The target was a bacterial response regulator.

Target sequence: MPSLTIASPRLFESVPAPRLREGVGRSSGGPVVMVVSESPLMRLAMGRELAPAYGLIHAQGVASAGRRMELGAMPAAVVVDLDSVERSGSYAFLARLVERDFEGPRVLVSSRLSPDLAEAFRGSCRTHFALARPWRPGALRALMASVLGASAPLRAAVGR

Starting minibinder sequence: SIEESLKKFAKNPAGKDEILDALEKLAKEKGQKKVVKELKKRRDGKDMISPDFAKDIIKYLKKQ

Co-folded model of the target and the binder:
């Protein structure tokens, strides 16, 4: 399969591993991840795995996520649950992030990943990371640590 | 009760049907349609619901 990153964390895409940048994802002293899902249980599941290492912005869907970013929210990374959010809306949201030069990693979560789907999001939406449902406990946290280039203390807490 | 179902599930995590039934009932009582939808997906799929996750779901639903 071409460079689709389904179910595996990667640091090696043609875009370097992200580093925290001035103004990105820094609202209360740590990296902030926006989790976008219409499913309260999925947001709870993602939050359980990501907190407390990451601050969280919970968005109930792509409209809410878009609105928060228009109002100044600057997460370090965005996770989109494709099982709960309509696919065309997810595409439009992620394409808008490209238009606004959002520099953080985008991660897709789905139980129905396919090569055609991944290709559509990788090329047009600069979305290089995906995680298949179900994922191993800790896999989302590990992926996030890898793509954000977390500090040594944070890496130690996440990694092992 | 849902607390009894959680306790049974914590002792035997392989037997998830009783706790899932109790969680769906509570979610329906709270009008949480999206929670019911996700619980049904997790019952049919391979997604884990650990006892600790179930406990947090109960906390979430009781606040609704």
């Amino acid at each position: 399969m071409p460079s689709l990153t389904i179910a595996s964390p990667r640091l090696f895409e043609s875009v370097p591993a992200p580093r925290l940048r001035e103004g990105v994802g820094r609202s209360s002293g740590g990296p902030v991840v926006m989790v976008v899902s219409e499913s309260p249980l999925m947001r709870l599941a993602m939050g359980r795995e990501l907190a407390p290492a990451y601050g969280l912005i919970h968005a109930q869907g792509v409209a809410s996520a878009g609105r928060r970013m228009e109002l100044g929210a600057m997460p370090a990374a965005v996770v989109v649950d494709l099982d709960s959010v309509e696919r065309s809306g997810s595409y439009a949201f992620l394409a808008r992030l490209v238009e606004r030069d959002f520099e953080g990693p985008r991660v897709l979560v789905s139980s129905r990943l396919s090569p055609d789907l991944a290709e559509a999001f990788r090329g047009s939406c600069r979305t290089h990371f995906a995680l298949a449902r179900p994922w191993r406990p800790g896999a989302l946290r590990a992926l996030m640590a890898s793509v954000l280039g977390a500090s040594a203390p944070l890496r130690a807490a996440v990694g092992r | 009760s849902i607390e009894e179902s959680l306790k049974k599930f914590a002792k035997n995590p392989a037997g998830k049907d009783e706790i899932l039934d109790a969680l769906e009932k509570l979610a329906k009582e709270k009008g949480q349609k999206k929670v019911v939808k996700e619980l049904k997906k997790r019952r049919d799929g391979k997604d884990m619901i650990s006892p600790d996750f179930a406990k947090d779901i109960i906390k979430y639903l009781k606040k609704q």

Every structure and outcome here came from computation, and none was measured in an experiment.

## Step 1: Lys41 and Met48

Changing the binder's lysine 41 to glutamine and methionine 48 to leucine gave a variant whose predicted binding was judged better than the starting design's. Lys41, in helix 3, had formed a salt bridge with target Asp83 and a hydrogen bond with Ser111, but sat against the positive Arg133. Neutral glutamine hydrogen-bonded to Asp83 and still touched Arg133, presumably without the repulsion. In the loop, Leu48 reached target Pro137, where methionine had made no lasting contact. Either substitution could have helped, and both entered the working design.

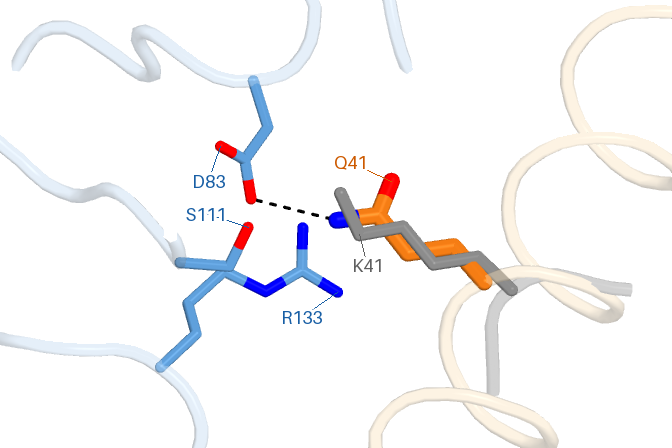
Lysine 41 to glutamine beside target Asp83, Ser111 and Arg133, with the old side chain gray, the new one orange and target residues blue. Only one of the repeated predictions is pictured each time, with dashes for its possible hydrogen bonds; a bond that most other predictions lack is treated as absent in the text.

## Step 2: Asp47

By the model's reckoning, changing aspartate 47 to phenylalanine made a far weaker binder than the working design. This loop aspartate had paired with target Arg133 and rested on Pro134. The ring touched both but could not form a salt bridge, and the binder shifted. The lost charge was the likely cause.

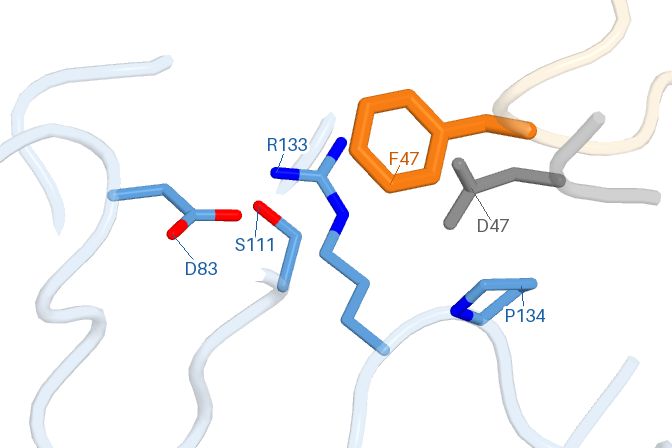
Aspartate 47 to phenylalanine, with target Arg133 and Pro134.

## Step 3: Glu38 and Asp56

With glutamate 38 changed to serine and aspartate 56 to asparagine, the complex was expected to be much less stable. The binder's Glu38, in helix 3, had lain against target Leu41 and paired with Arg133, while Asp56, in helix 4, had paired with target Arg48. The variant could not be placed reliably. Removing these acids plausibly hurt, though their effects could not be separated.

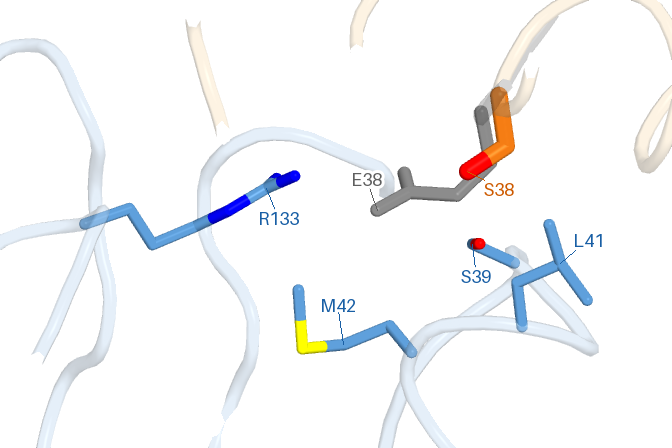
Glutamate 38 to serine, with target Ser39, Leu41, Met42 and Arg133.

## Step 4: Gln41

Per the model, glutamine 41 to leucine probably impaired recognition of the target severely. Leucine could not hydrogen-bond to target Asp83 and only grazed Arg133, and the binder's Asp47 came away from target Pro134. A hydrocarbon side chain seemed a poor fit between these charged groups.

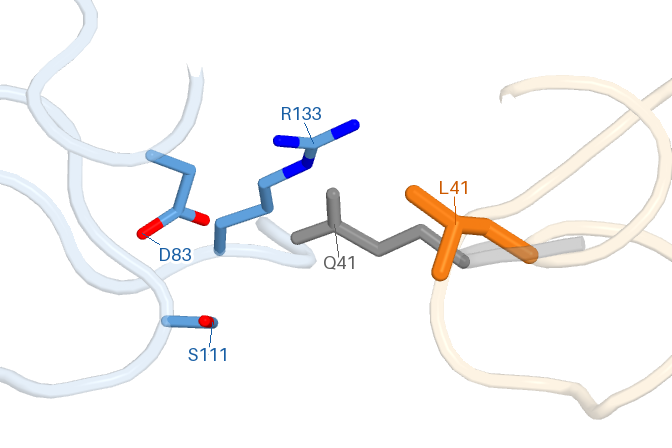
Glutamine 41 to leucine, with target Asp83, Ser111 and Arg133.

## Step 5: Gln41 and Asp56

In the variant combining glutamine 41 to leucine with aspartate 56 to alanine, predicted recognition was poorer. The leucine made no consistent contact with the target, and alanine touched target Arg48 without the salt bridge. The decline was milder than with the leucine alone, which the contacts did not explain.

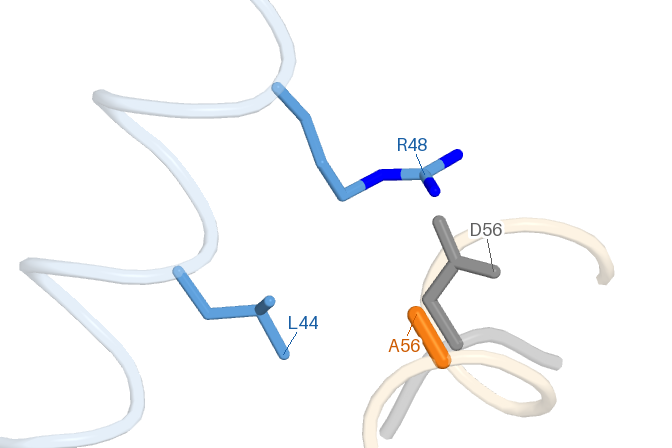
Aspartate 56 to alanine, with target Leu44 and Arg48.

## Step 6: Asp47

What aspartate 47 to leucine produced was much weaker predicted binding. Leucine lay against target Arg133 but gave up the salt bridge and the contact with Pro134. The binder's Glu38 also lost its pairing with Arg133, and new contacts around target Ser39 and Pro40 apparently could not compensate.

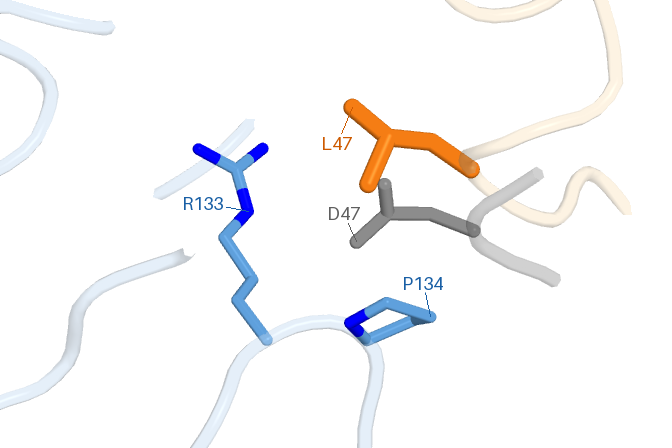
Aspartate 47 to leucine, with target Arg133 and Pro134.

## Step 7: Ile57

The isoleucine 57 to valine variant was compared with the working design, and its computed binding was judged worse. Both side chains reached from helix 4 to target Leu41. Valine, one carbon smaller, may have covered that hydrophobic surface less snugly.

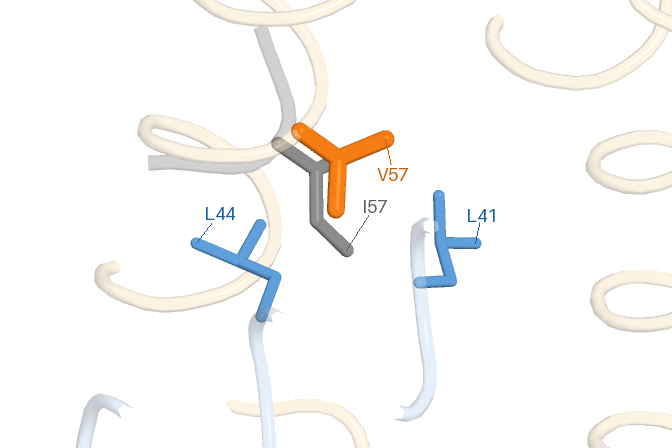
Isoleucine 57 to valine, with target Leu41 and Leu44.

## Step 8: Asp52

As the model saw it, aspartate 52 to phenylalanine yielded a much weaker binder. The aspartate, in helix 4, had only brushed target Arg48, whereas the variant made a backbone hydrogen bond to it. That gain did not account for the result, though losing negative charge near the arginine might have mattered.

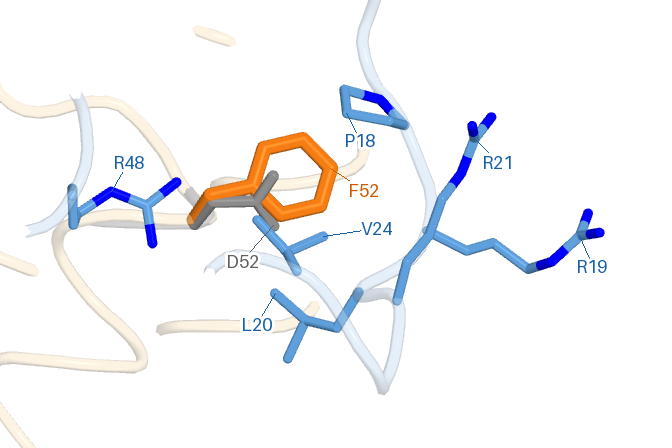
Aspartate 52 to phenylalanine, with the old binder laid onto the new pose, near target Pro18 through Arg21, Val24 and Arg48.

## Step 9: Lys34 and Asp56

Once the binder acquired lysine 34 to arginine and aspartate 56 to asparagine, the modelled complex was far less stable. Lys34, in helix 3, had rested on target Glu38. Arginine added a hydrogen bond to that residue's backbone and reached Pro40. However, Asn56 had no salt bridge to target Arg48, and the binder's own Glu38 left Arg133 for contacts around target Ser39. The lost charge pairs may have outweighed the gains.

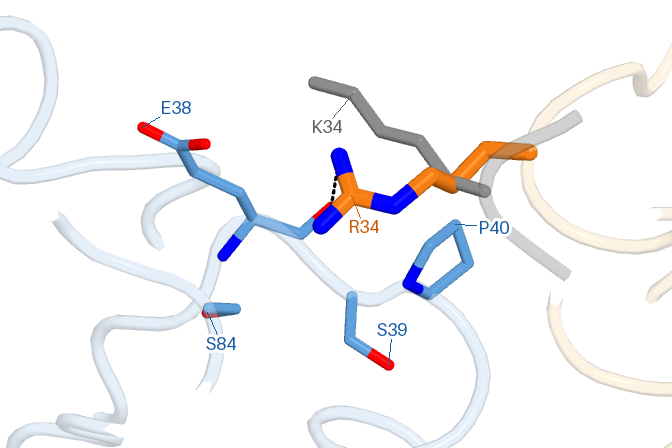
Lysine 34 to arginine, with target Glu38, Ser39, Pro40 and Ser84.

## Step 10: Val35

According to the model, valine 35 to proline probably enhanced recognition of the target. Like valine, proline sat against target Pro40 and Leu41 from helix 3, and the binder's Tyr60 now touched that leucine as well as Pro40. The rigid ring may have settled the binder more closely onto this hydrophobic patch. Pro35 joined the working design.

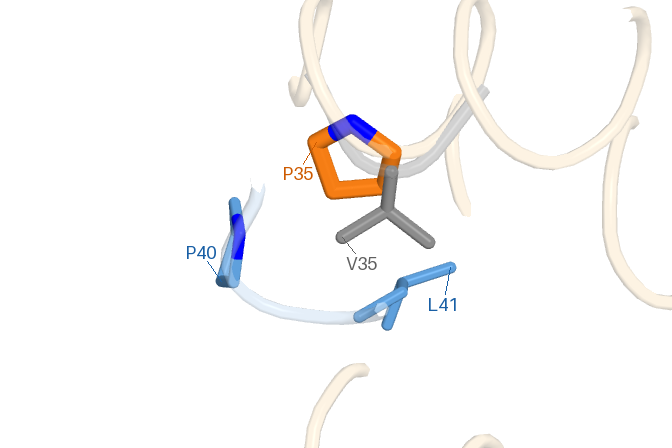
Valine 35 to proline, with target Pro40 and Leu41.

## Step 11: Phe53

In the phenylalanine 53 to methionine variant, computed recognition was far poorer. The ring had extended from helix 4 across target Leu44, Ala45 and Arg48. With methionine, no dependable binding arrangement emerged, suggesting that a flexible chain could not replace a broad, flat ring.

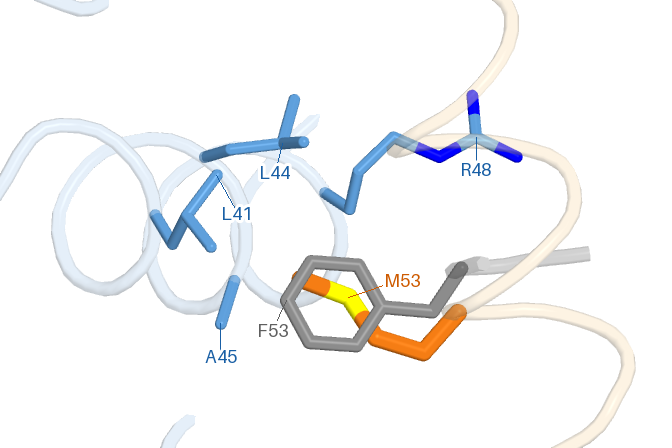
Phenylalanine 53 to methionine, with target Leu41, Leu44, Ala45 and Arg48.

## Step 12: Gln41 and Leu48

Glutamine 41 to asparagine, together with leucine 48 to lysine, produced much weaker predicted binding. The binder's position became uncertain, so new contacts could not be read. Asparagine may have been too short for glutamine's hydrogen bond to target Asp83, and lysine put a charge where leucine had met the nonpolar target Pro137. Either could have been responsible.

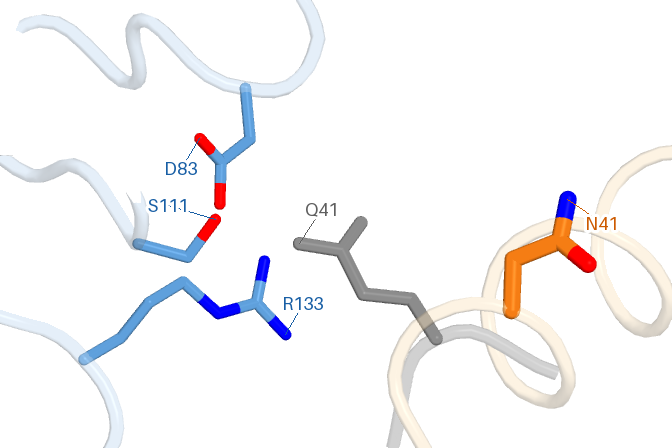
Glutamine 41 to asparagine, with the variant laid onto the earlier design's pose, near target Asp83, Ser111 and Arg133.

## Step 13: Asp47

Set against the working design, the aspartate 47 to proline variant was judged far worse in predicted binding. Proline held on to neither target Arg133 nor Pro134. The binder moved, and its Gln41 lost touch with target Asp83 and Arg133. Proline may have distorted the loop, but the loss it shared with phenylalanine and leucine here was the salt bridge.

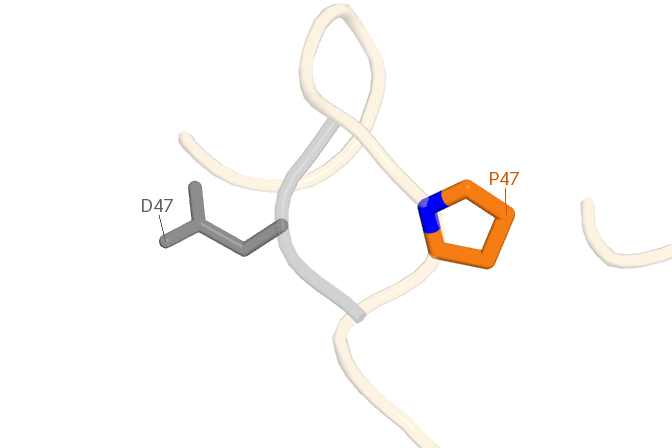
Aspartate 47 to proline, with the old binder laid onto the new pose and no target residue close enough to draw.

## Step 14: Phe53

By the model's estimate, phenylalanine 53 to tyrosine made a far weaker binder. Tyrosine kept the contacts with target Leu44, Ala45 and Arg48 and added a hydrogen bond to the backbone of target Leu41. Yet the binder's Gln41 parted from target Asp83 and Arg133. Accommodating the hydroxyl may have disturbed the fit across the interface.

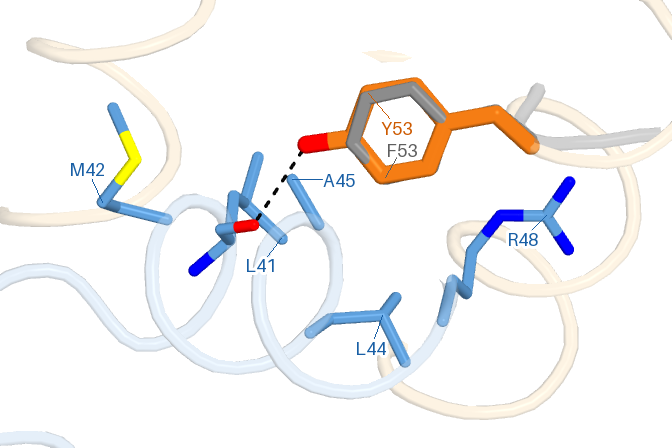
Phenylalanine 53 to tyrosine, with target Leu41, Met42, Leu44, Ala45 and Arg48.

## Step 15: Lys34

Given lysine 34 to arginine on its own, the complex was predicted to be much less stable. Arginine gained a salt bridge with target Glu38 and touched Pro40. Meanwhile, the binder's Pro35 left target Pro40, its Glu38 lost the pairing with Arg133, and its Gln41 lost the hydrogen bond to Asp83. The larger side chain seemed to gain at its neighbors' expense, so it might also have explained the decline in step 9.

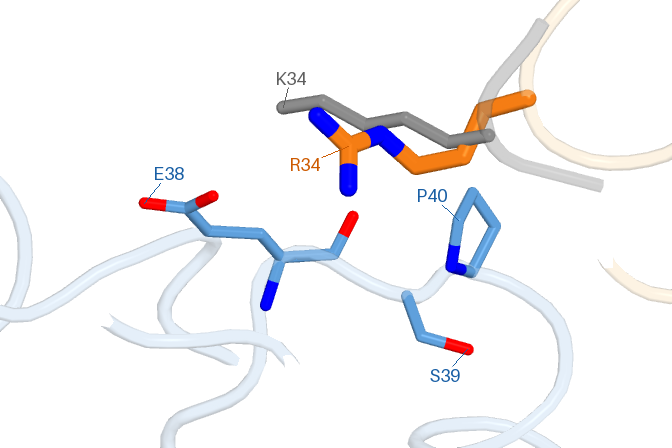
Lysine 34 to arginine, with target Glu38, Ser39 and Pro40.

## Step 16: Gln41 and Lys46

The model indicated that glutamine 41 to leucine plus lysine 46 to methionine probably damaged recognition badly. No trustworthy placement was found. Lys46, in the loop, had only skimmed target Pro134. Leucine removed the group that hydrogen-bonded to target Asp83 and had already fared poorly alone, so methionine's part remained unclear.

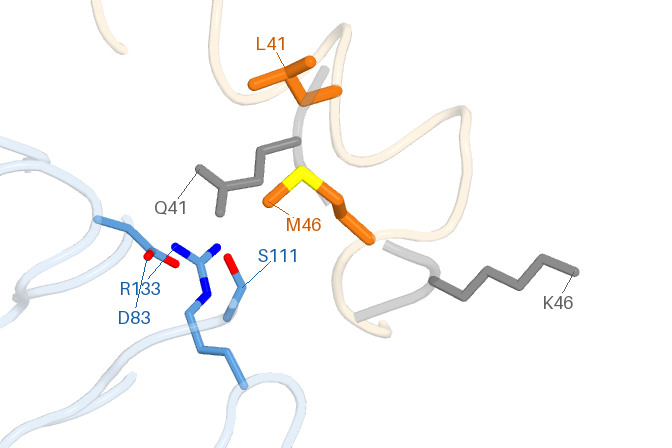
Glutamine 41 to leucine and lysine 46 to methionine, with target Asp83, Ser111 and Arg133.

## Step 17: Gln41

With glutamine 41 changed to valine, modelled recognition was much poorer. The variant had no well-defined position on the target. Short, branched and nonpolar, valine presumably lacked both the reach and the hydrogen bonding that let glutamine engage target Asp83 and Arg133.

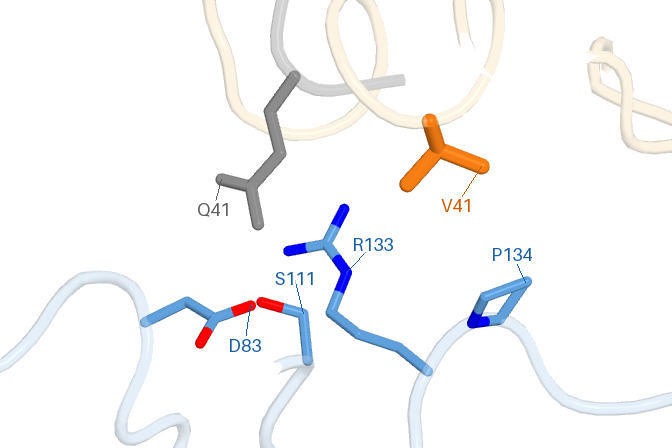
Glutamine 41 to valine, with the variant laid onto the earlier design's pose, near target Asp83, Ser111, Arg133 and Pro134.

## Step 18: Leu39 and Asp52

What came of leucine 39 to phenylalanine and aspartate 52 to serine was far weaker computed binding. Leu39 had met target Leu41 from helix 3, and Asp52 had sat at the edge of target Arg48. The variant could not be positioned with confidence. Crowding by the ring or loss of the acid could have been the cause.

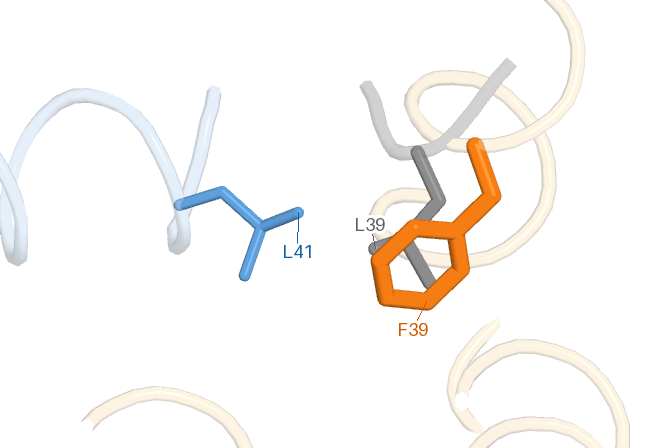
Leucine 39 to phenylalanine, with target Leu41.

## What the predictions favored

The best design was that of step 10, carrying Pro35, Gln41 and Leu48. It was predicted to bind better than the starting design, through a confidently modelled interface.

Final sequence: SIEESLKKFAKNPAGKDEILDALEKLAKEKGQKKPVKELKQRRDGKDLISPDFAKDIIKYLKKQ

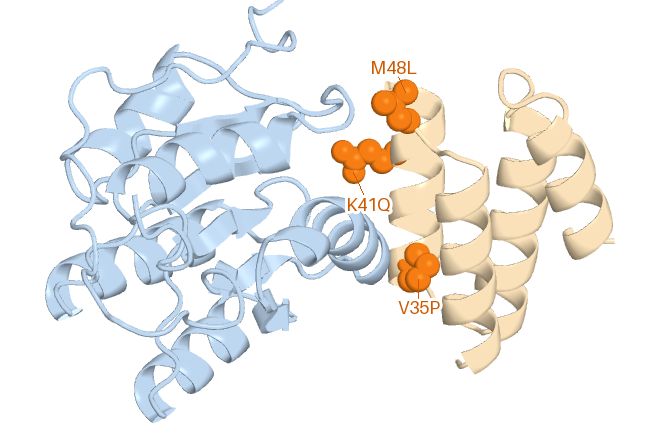
The whole final complex, with the target pale blue, the binder pale orange and side chains that differ from the start as orange spheres.

The predictions favored a close hydrophobic fit on the target's helical patch. The binder's Pro35, Leu39, Ile57 and Tyr60 gathered around target Leu41, with Pro35 and Tyr60 also covering Pro40. Binder Phe53 spanned target Leu44, Ala45 and Arg48, and binder Leu48 added a nonpolar contact at Pro137.

Around that patch, they favored acids facing the target's arginines: binder Glu38 and Asp47 at Arg133, and binder Asp56 at Arg48. The evidence was firmest for Asp47, since the other two were never changed alone. Binder position 41 did best with glutamine, long, neutral and able to hydrogen-bond to target Asp83 while lying beside Arg133.

The substitutions to avoid, by these predictions, were nonpolar residues at binder positions 41 and 47, phenylalanine at 52, and even the conservative choices of arginine at 34, methionine or tyrosine at 53 and valine at 57. A new hydrogen bond or salt bridge was not favored when it came at the cost of the existing contacts with target Asp83 and Arg133.